Mutating an antibody Fv against an ArsR family protein

The target is a putative regulatory protein of the ArsR family.

Target sequence: MSMKDAVFSRDPDDVRAEPAPDLRPVEGPEADEDLARLAKALGHPTRVMILRRVRVRDGCTCTELVGELGLAQSTVSEHLRVLREAGLVHASEGEAPRNPYRADVHRLRRLKALVGSL

Starting Fv, numbered sequentially along each chain: VH: EVQLVQSGAEVKKPGESLKISCKGSGYNFKHYHIGWVRQMPGKGLEWMGDIDPKDSKTYYSEKFKVQVTISADKSISTAYLQWSSLKASDTAMYYCARVIDYEPPPLDYWGQGTLVTVSS VL: DIVMTQTPLSLSVTPGQPASISCRSSQSLVDDDGIYGLHWYLQKPGQSPQLLIYENEYRYEGVPDRFSGSGSGTDFTLKISRVEAEDVGVYYCMQAIEKTLTFGQGTKVEIK

Folding the sequences together gives this model.
Amino acid sequence: MSMKDAVFSRDPDDVRAEPAPDLRPVEGPEADEDLARLAKALGHPTRVMILRRVRVRDGCTCTELVGELGLAQSTVSEHLRVLREAGLVHASEGEAPRNPYRADVHRLRRLKALVGSL
Amino acid sequence: EVQLVQSGAEVKKPGESLKISCKGSGYNFKHYHIGWVRQMPGKGLEWMGDIDPKDSKTYYSEKFKVQVTISADKSISTAYLQWSSLKASDTAMYYCARVIDYEPPPLDYWGQGTLVTVSS
Amino acid sequence: DIVMTQTPLSLSVTPGQPASISCRSSQSLVDDDGIYGLHWYLQKPGQSPQLLIYENEYRYEGVPDRFSGSGSGTDFTLKISRVEAEDVGVYYCMQAIEKTLTFGQGTKVEIK
Repeated sequence: MSMKDAVFSRDPDDVRAEPAPDLRPVEGPEADEDLARLAKALGHPTRVMILRRVRVRDGCTCTELVGELGLAQSTVSEHLRVLREAGLVHASEGEAPRNPYRADVHRLRRLKALVGSL
Repeated sequence: EVQLVQSGAEVKKPGESLKISCKGSGYNFKHYHIGWVRQMPGKGLEWMGDIDPKDSKTYYSEKFKVQVTISADKSISTAYLQWSSLKASDTAMYYCARVIDYEPPPLDYWGQGTLVTVSS
Repeated sequence: DIVMTQTPLSLSVTPGQPASISCRSSQSLVDDDGIYGLHWYLQKPGQSPQLLIYENEYRYEGVPDRFSGSGSGTDFTLKISRVEAEDVGVYYCMQAIEKTLTFGQGTKVEIK
């Protein structure tokens, strides 16, 4: 069973089943490593495009992105994996391949603040 | 280990000036704003304003912006709240608080408070 | 400025019973990203305030899980599932959606 199967808090209105927002400082060695990780995840124009669409639509499936970008499903899926592992997007619970992805607005705000501290 | 230590209680007369202090320790002072919060006797909390110690940019509640001056000296990790001419209605407890550099900003650590009494 | 209105202003609770505190704002506290600019604080007798809940729903470090926040738009609730003696004090909501911060008037919680 995946960790998702153990959750009885799957309230249809609970769109905030994400890790608590990161309140750590945006300067210092740990912040620099975090910024580098986030920047690396966005170091591809396709991933920027994906993030923009997911951010705007609050629920965007891999199938929809494939249709819009004109790329192979395996390519889009790999881009989503890179964004997900950096914490920039999350897959909602549900049946694949219709699991919608949403942007992590807290992670994006932290990225803006990390860049701003340069 | 994070601490905000405020200057001691003050007893003043109307018309006198006053500057109270808030010294931060146990963290990098310039990474956080310092906010000031008033609590009149038996009353609730009122945000007065805050300051970014990096560049001394200040943000004031409309109610307080002409009544007090907020300043900071980052070289000694200290923020200040200052009146040029106290009134009896300034009698209150004054807290400083660390404002997390985050949007929307919470106030995570608070000083012990400075009681200011202004009476004839 | 955004006006924050708390109800009740005073609450007496038998130990072990739940408590519920309401906070209403004069404008929406949800930003364009769906993030709530609402925080909750507790001021225990003779102490400085302490952060309890931030962004409506997240418990700050060290806050027991009997505290929870909920609500939407302009109506917010802080719940204590089972009130303990250490929970006595005045609870404040605070809006942080704007640069100017505003507290509610406070809700005093006592044990009866």

Every structure and binding outcome here is a computational prediction, and none comes from an experiment.

Design 1 combines heavy-chain I100M with light-chain G34W, and predicted affinity drops sharply from the starting design, the current lead. Heavy-chain I100 rests against target L23, while light-chain G34 has no lasting contact. The mutant cannot be placed reliably on the target. Methionine may fit the leucine poorly, or tryptophan may crowd a loop that needs glycine's flexibility.

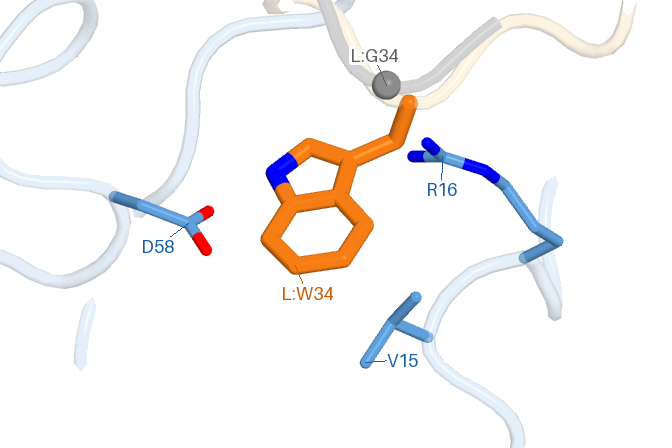
Light-chain G34W is overlaid on the earlier pose near target V15, R16 and D58, with the old residue gray, the new one orange and the target blue. Throughout, dashed lines are the polar contacts of just the one model drawn; some don't hold up in repeat predictions, and the text doesn't count them.

With heavy-chain I100Y/P104Q in design 2, modelled binding comes out far weaker than for the current lead. In CDR-H3, I100 meets target L23 and P104 only grazes target R109. The mutant has no convincing docked position. A bulkier residue at 100 or a loop loosened by losing proline could each be responsible.

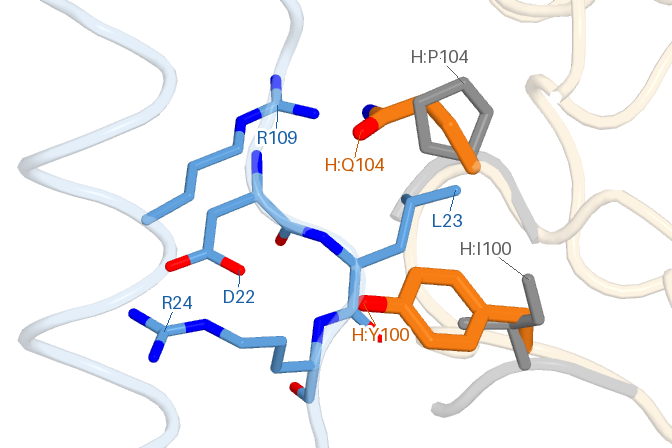
Heavy-chain I100Y/P104Q is overlaid on the earlier pose beside target D22, L23, R24 and R109.

Under light-chain D33L/I35Y, design 3, interaction with the target is expected to be strongly disfavoured. In CDR-L1, D33 forms salt bridges with target R55 and R109 and touches V105, while I35 lies against target V105, H106 and R109. Leucine removes the charge and tyrosine adds bulk, but the mutant's placement is too uncertain to show new contacts.

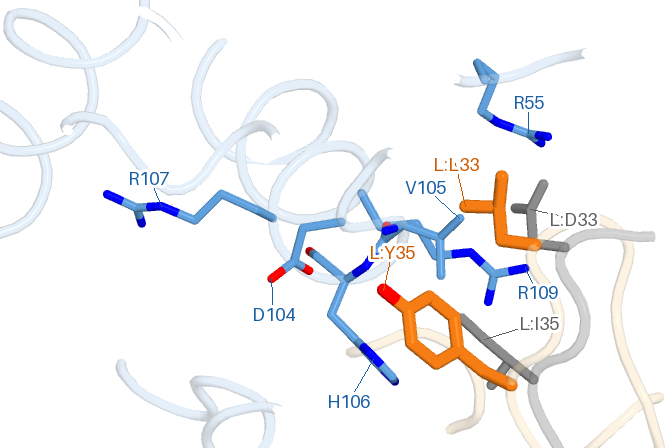
Light-chain D33L/I35Y is overlaid on the earlier pose near target R55, V105, H106 and R109.

Design 4 carries heavy-chain H31I and light-chain D33A, and its predicted engagement of the target wanes sharply. Heavy-chain H31, in CDR-H1, contacts target P25 and E27 and hydrogen-bonds to the latter. Isoleucine cannot make that bond, and alanine cannot replace the aspartate's salt bridges. Either loss could explain why no dependable binding mode emerges.

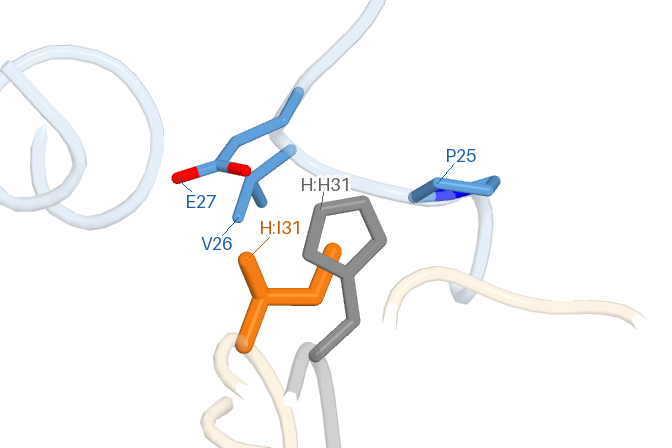
Heavy-chain H31I is shown with target P25, V26 and E27.

Light-chain Y60N leaves design 5 a much weaker predicted binder. This CDR-L2 tyrosine leans on target L23, and without it the complex is poorly defined. Asparagine is small and polar, so it probably cannot cover the leucine as an aromatic ring does.

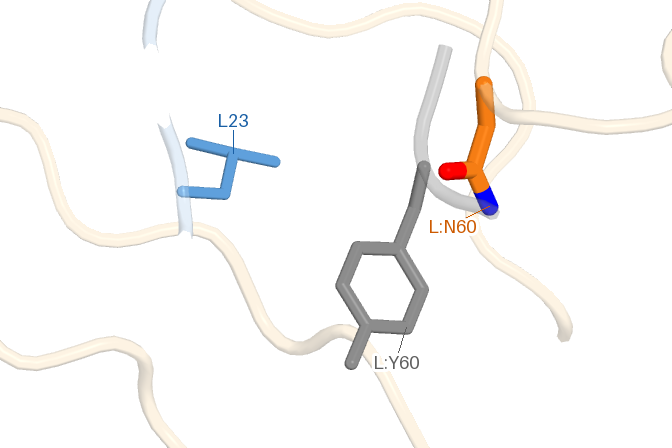
Light-chain Y60N is shown with target L23.

For design 6, light-chain D33S, computed affinity is far down. Serine remains polar but cannot form the salt bridges to target R55 and R109, and the Fv finds no clear position. With D33 now changed alone, the result suggests that its negative charge matters.

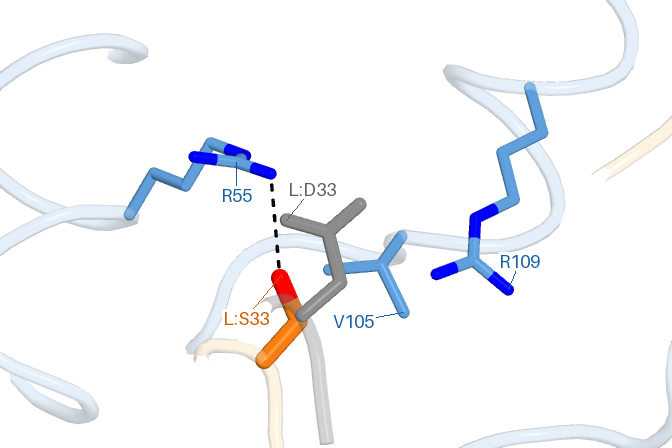
Light-chain D33S is shown with target R55, V105 and R109.

With light-chain D31T in design 7, predicted binding comes out much weaker than for the current lead. This neighbouring CDR-L1 aspartate also pairs with target R109, and neutral threonine yields no trustworthy complex. The arginine seems to need both carboxylates, since neither makes up for losing the other.

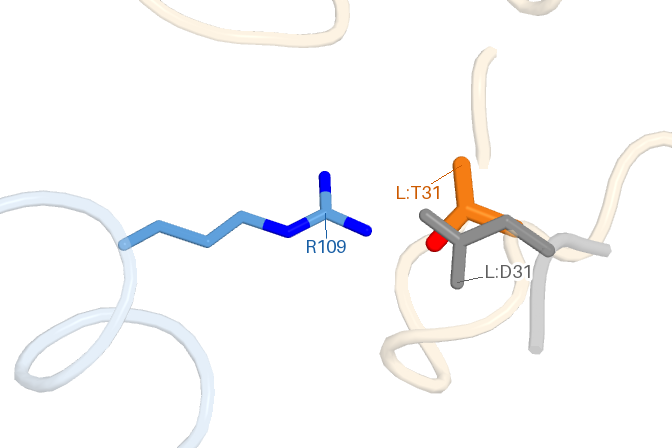
Light-chain D31T is overlaid on the earlier pose beside target R109.

In design 8, heavy-chain Y102D with light-chain E55S, the modelled interaction is heavily disfavoured. Heavy-chain Y102 covers target P21 and L23, and light-chain E55 touches and hydrogen-bonds to target H106. The new contacts cannot be read with confidence. Putting a charge against nonpolar residues may be costly, as may shortening the histidine's partner.

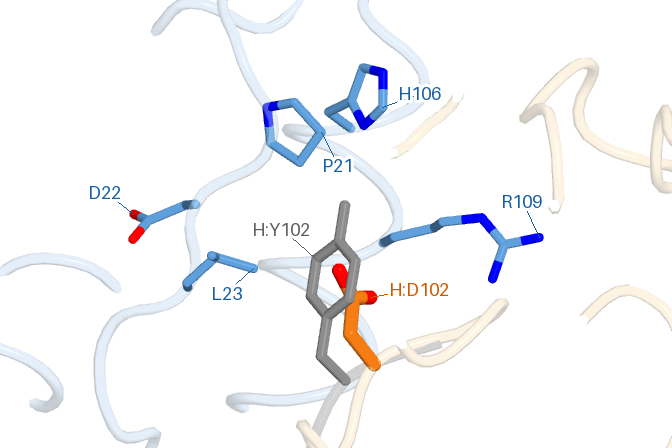
Heavy-chain Y102D is shown with target P21, D22, L23, H106 and R109.

Design 9 pairs heavy-chain E103M with light-chain E57S, and predicted engagement intensifies. Heavy-chain E103 makes a backbone hydrogen bond with target R109, whereas the methionine settles against target L23, a natural partner for a flexible, nonpolar side chain. Light-chain E57 only brushes target R16, and the serine has no stable contact.

The surroundings shift too. Heavy-chain K54 gains a salt bridge to target E27, and heavy-chain Y102 now lies against target R24 and P25. Heavy-chain H31 loses its hydrogen bond to target E27, while light-chain D33 and E55 lose their packing against target V105 and H106, respectively. The methionine is a plausible cause of the gain, but neither mutation is tested alone. Both carry forward in the current lead.

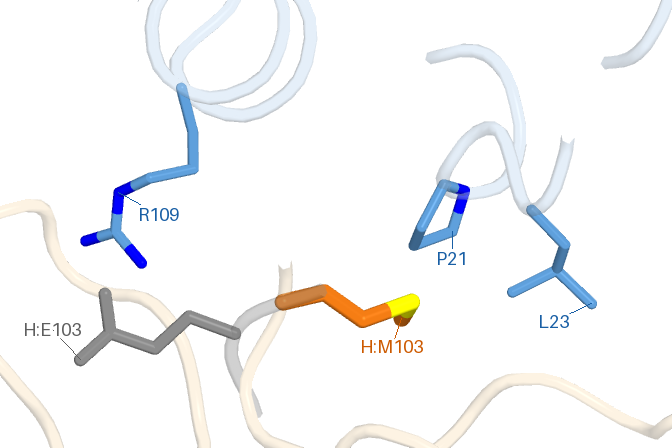
Heavy-chain E103M is shown with target P21, L23 and R109.

Heavy-chain K30R/Y102W leaves design 10 a stronger predicted binder. Position 30, in CDR-H1, has no persistent target contact with either residue. At 102, tryptophan keeps the tyrosine's packing along target R24, P25 and V26 and its hydrogen bond to the R24 backbone, but drops one to the L23 backbone. Light-chain Y54 also loses its bond to the backbone of target P21. The broader ring might cover this loop better, though the contacts do not explain the gain or say which mutation supplies it. Both join the current lead.

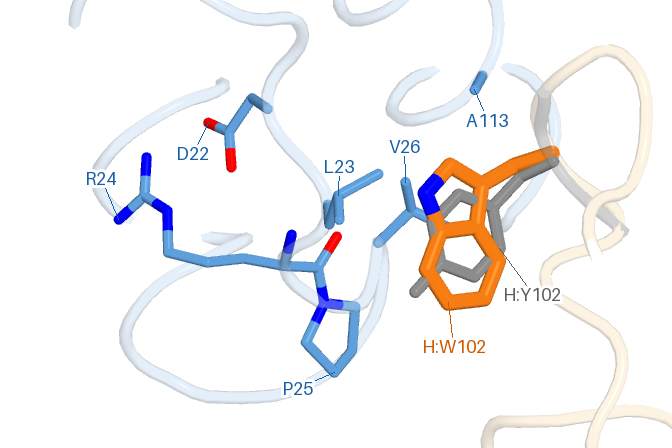
Heavy-chain Y102W is shown with target D22 through V26 and A113.

For design 11, heavy-chain P104Q with light-chain I35L, predicted affinity falls steeply. Glutamine skims target R109 as proline does, and leucine meets the same target V105, H106 and R109 as isoleucine. The visible loss is elsewhere, as heavy-chain K54 gives up its packing and salt bridge with target E27. A change in loop stiffness or side-chain branching may shift the whole Fv, but the local contacts do not show how. Neither mutation is kept.

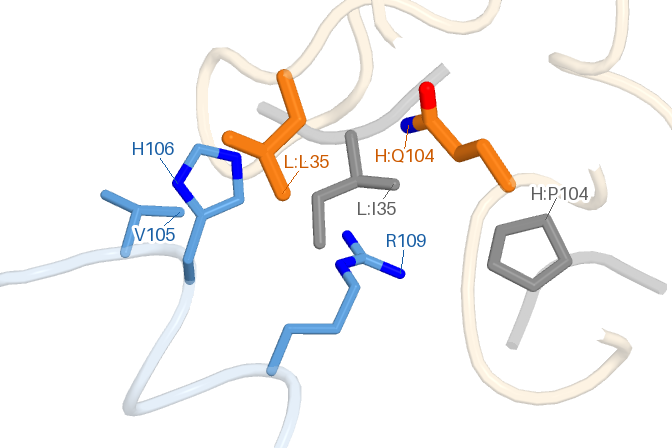
Light-chain I35L and heavy-chain P104Q are shown with target V105, H106 and R109.

With heavy-chain P106L in design 12, computed binding comes out stronger than for the current lead. This CDR-H3 proline has no consistent contact, whereas leucine just reaches target L23. So light a touch may not be the whole explanation: leucine could extend the nonpolar cover, or removing proline could let the loop settle better. This design becomes the current lead.

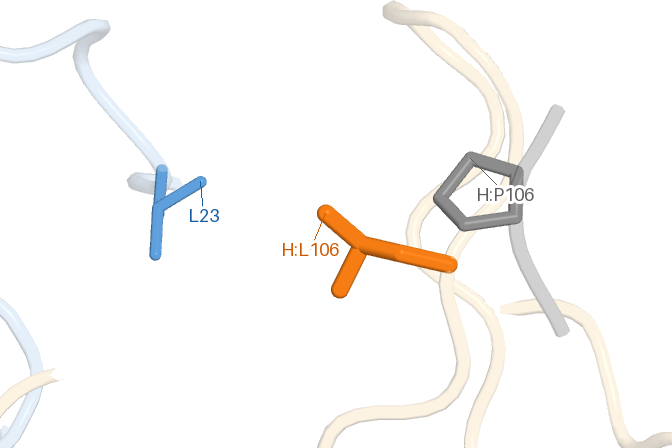
Heavy-chain P106L is shown with target L23.

Under heavy-chain Y109R, design 13, the interaction is expected to be essentially unaffected. Neither residue at this end of CDR-H3 holds a contact with the target, which probably explains why so large a chemical change is tolerated. The current lead keeps its tyrosine.

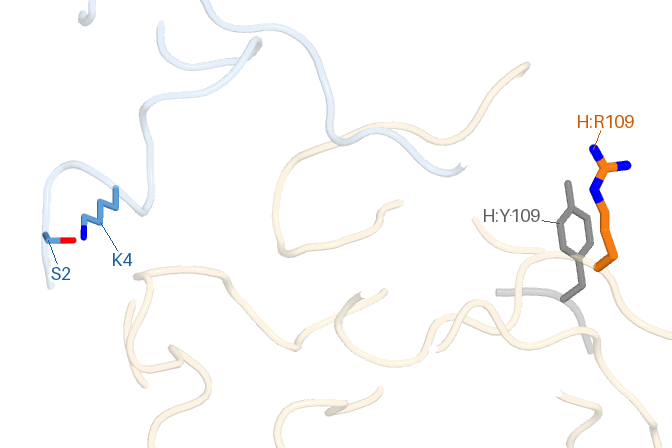
Heavy-chain Y109R is shown with target S2 and K4.

Design 14 makes the reversion heavy-chain W102Y, and predicted engagement persists about unchanged. Tyrosine retains the contacts with target R24, P25 and V26, and adds packing and a backbone hydrogen bond at target L23. Either ring appears to serve here, which cautions against crediting tryptophan alone for design 10. The current lead keeps W102.

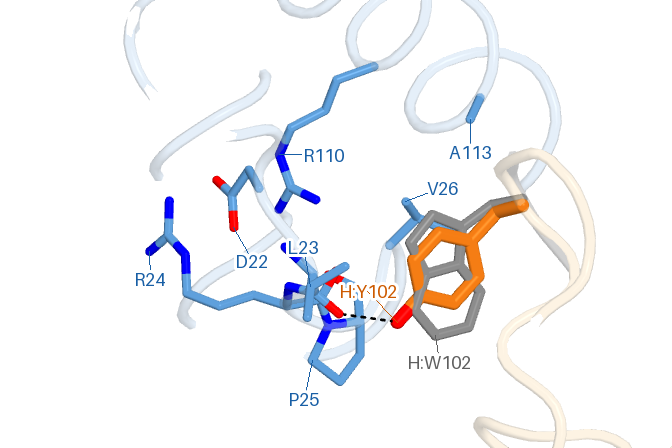
Heavy-chain W102Y is shown with target D22 through V26, R110 and A113.

The best overall is design 12, carrying heavy-chain K30R/Y102W/E103M/P106L and light-chain E57S. It is predicted to bind far better than the starting design, with moderate confidence in the modelled interface.

Final sequences: VH: EVQLVQSGAEVKKPGESLKISCKGSGYNFRHYHIGWVRQMPGKGLEWMGDIDPKDSKTYYSEKFKVQVTISADKSISTAYLQWSSLKASDTAMYYCARVIDWMPPLLDYWGQGTLVTVSS VL: DIVMTQTPLSLSVTPGQPASISCRSSQSLVDDDGIYGLHWYLQKPGQSPQLLIYENSYRYEGVPDRFSGSGSGTDFTLKISRVEAEDVGVYYCMQAIEKTLTFGQGTKVEIK

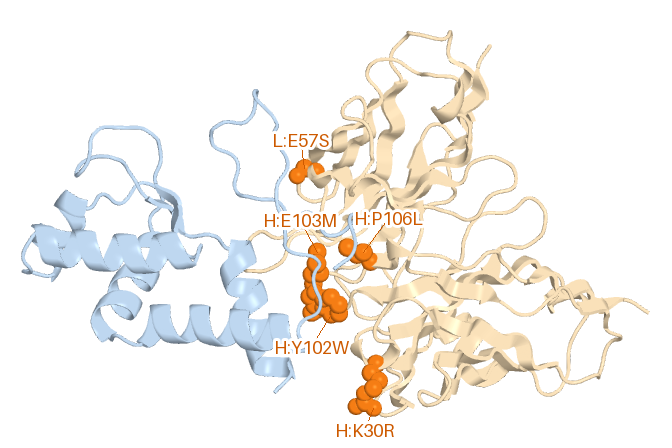
The final complex shows the target in pale blue and the binder in pale orange, with side chains that differ from the start as orange spheres.

The predictions favour a binder that surrounds target L23 with nonpolar and aromatic side chains: heavy-chain I100 and M103 and light-chain Y54 and Y60, with heavy-chain L106 at the edge. Along the same target loop, they favour tryptophan or tyrosine at heavy-chain 102 against target R24 to V26. Light-chain Y54 and Y58 cover target P21, heavy-chain H31 and Y32 meet target P25, and the positive charge of heavy-chain K54 pairs with target E27.

Against the target's helices, the predictions favour negative charge. Light-chain D31 pairs with target R109, and light-chain D33 with target R55, R109 and K112. Beside them, light-chain I35 supplies nonpolar packing and light-chain E55 a hydrogen bond to target H106.

The clearest changes to avoid are neutralising either aspartate and replacing light-chain Y60 with a small polar residue. Heavy-chain Y102D and the mutations at heavy-chain H31, I100 and P104 and light-chain G34, I35 and E55 also deserve caution, although they appear only in pairs, so their individual predicted costs remain unknown.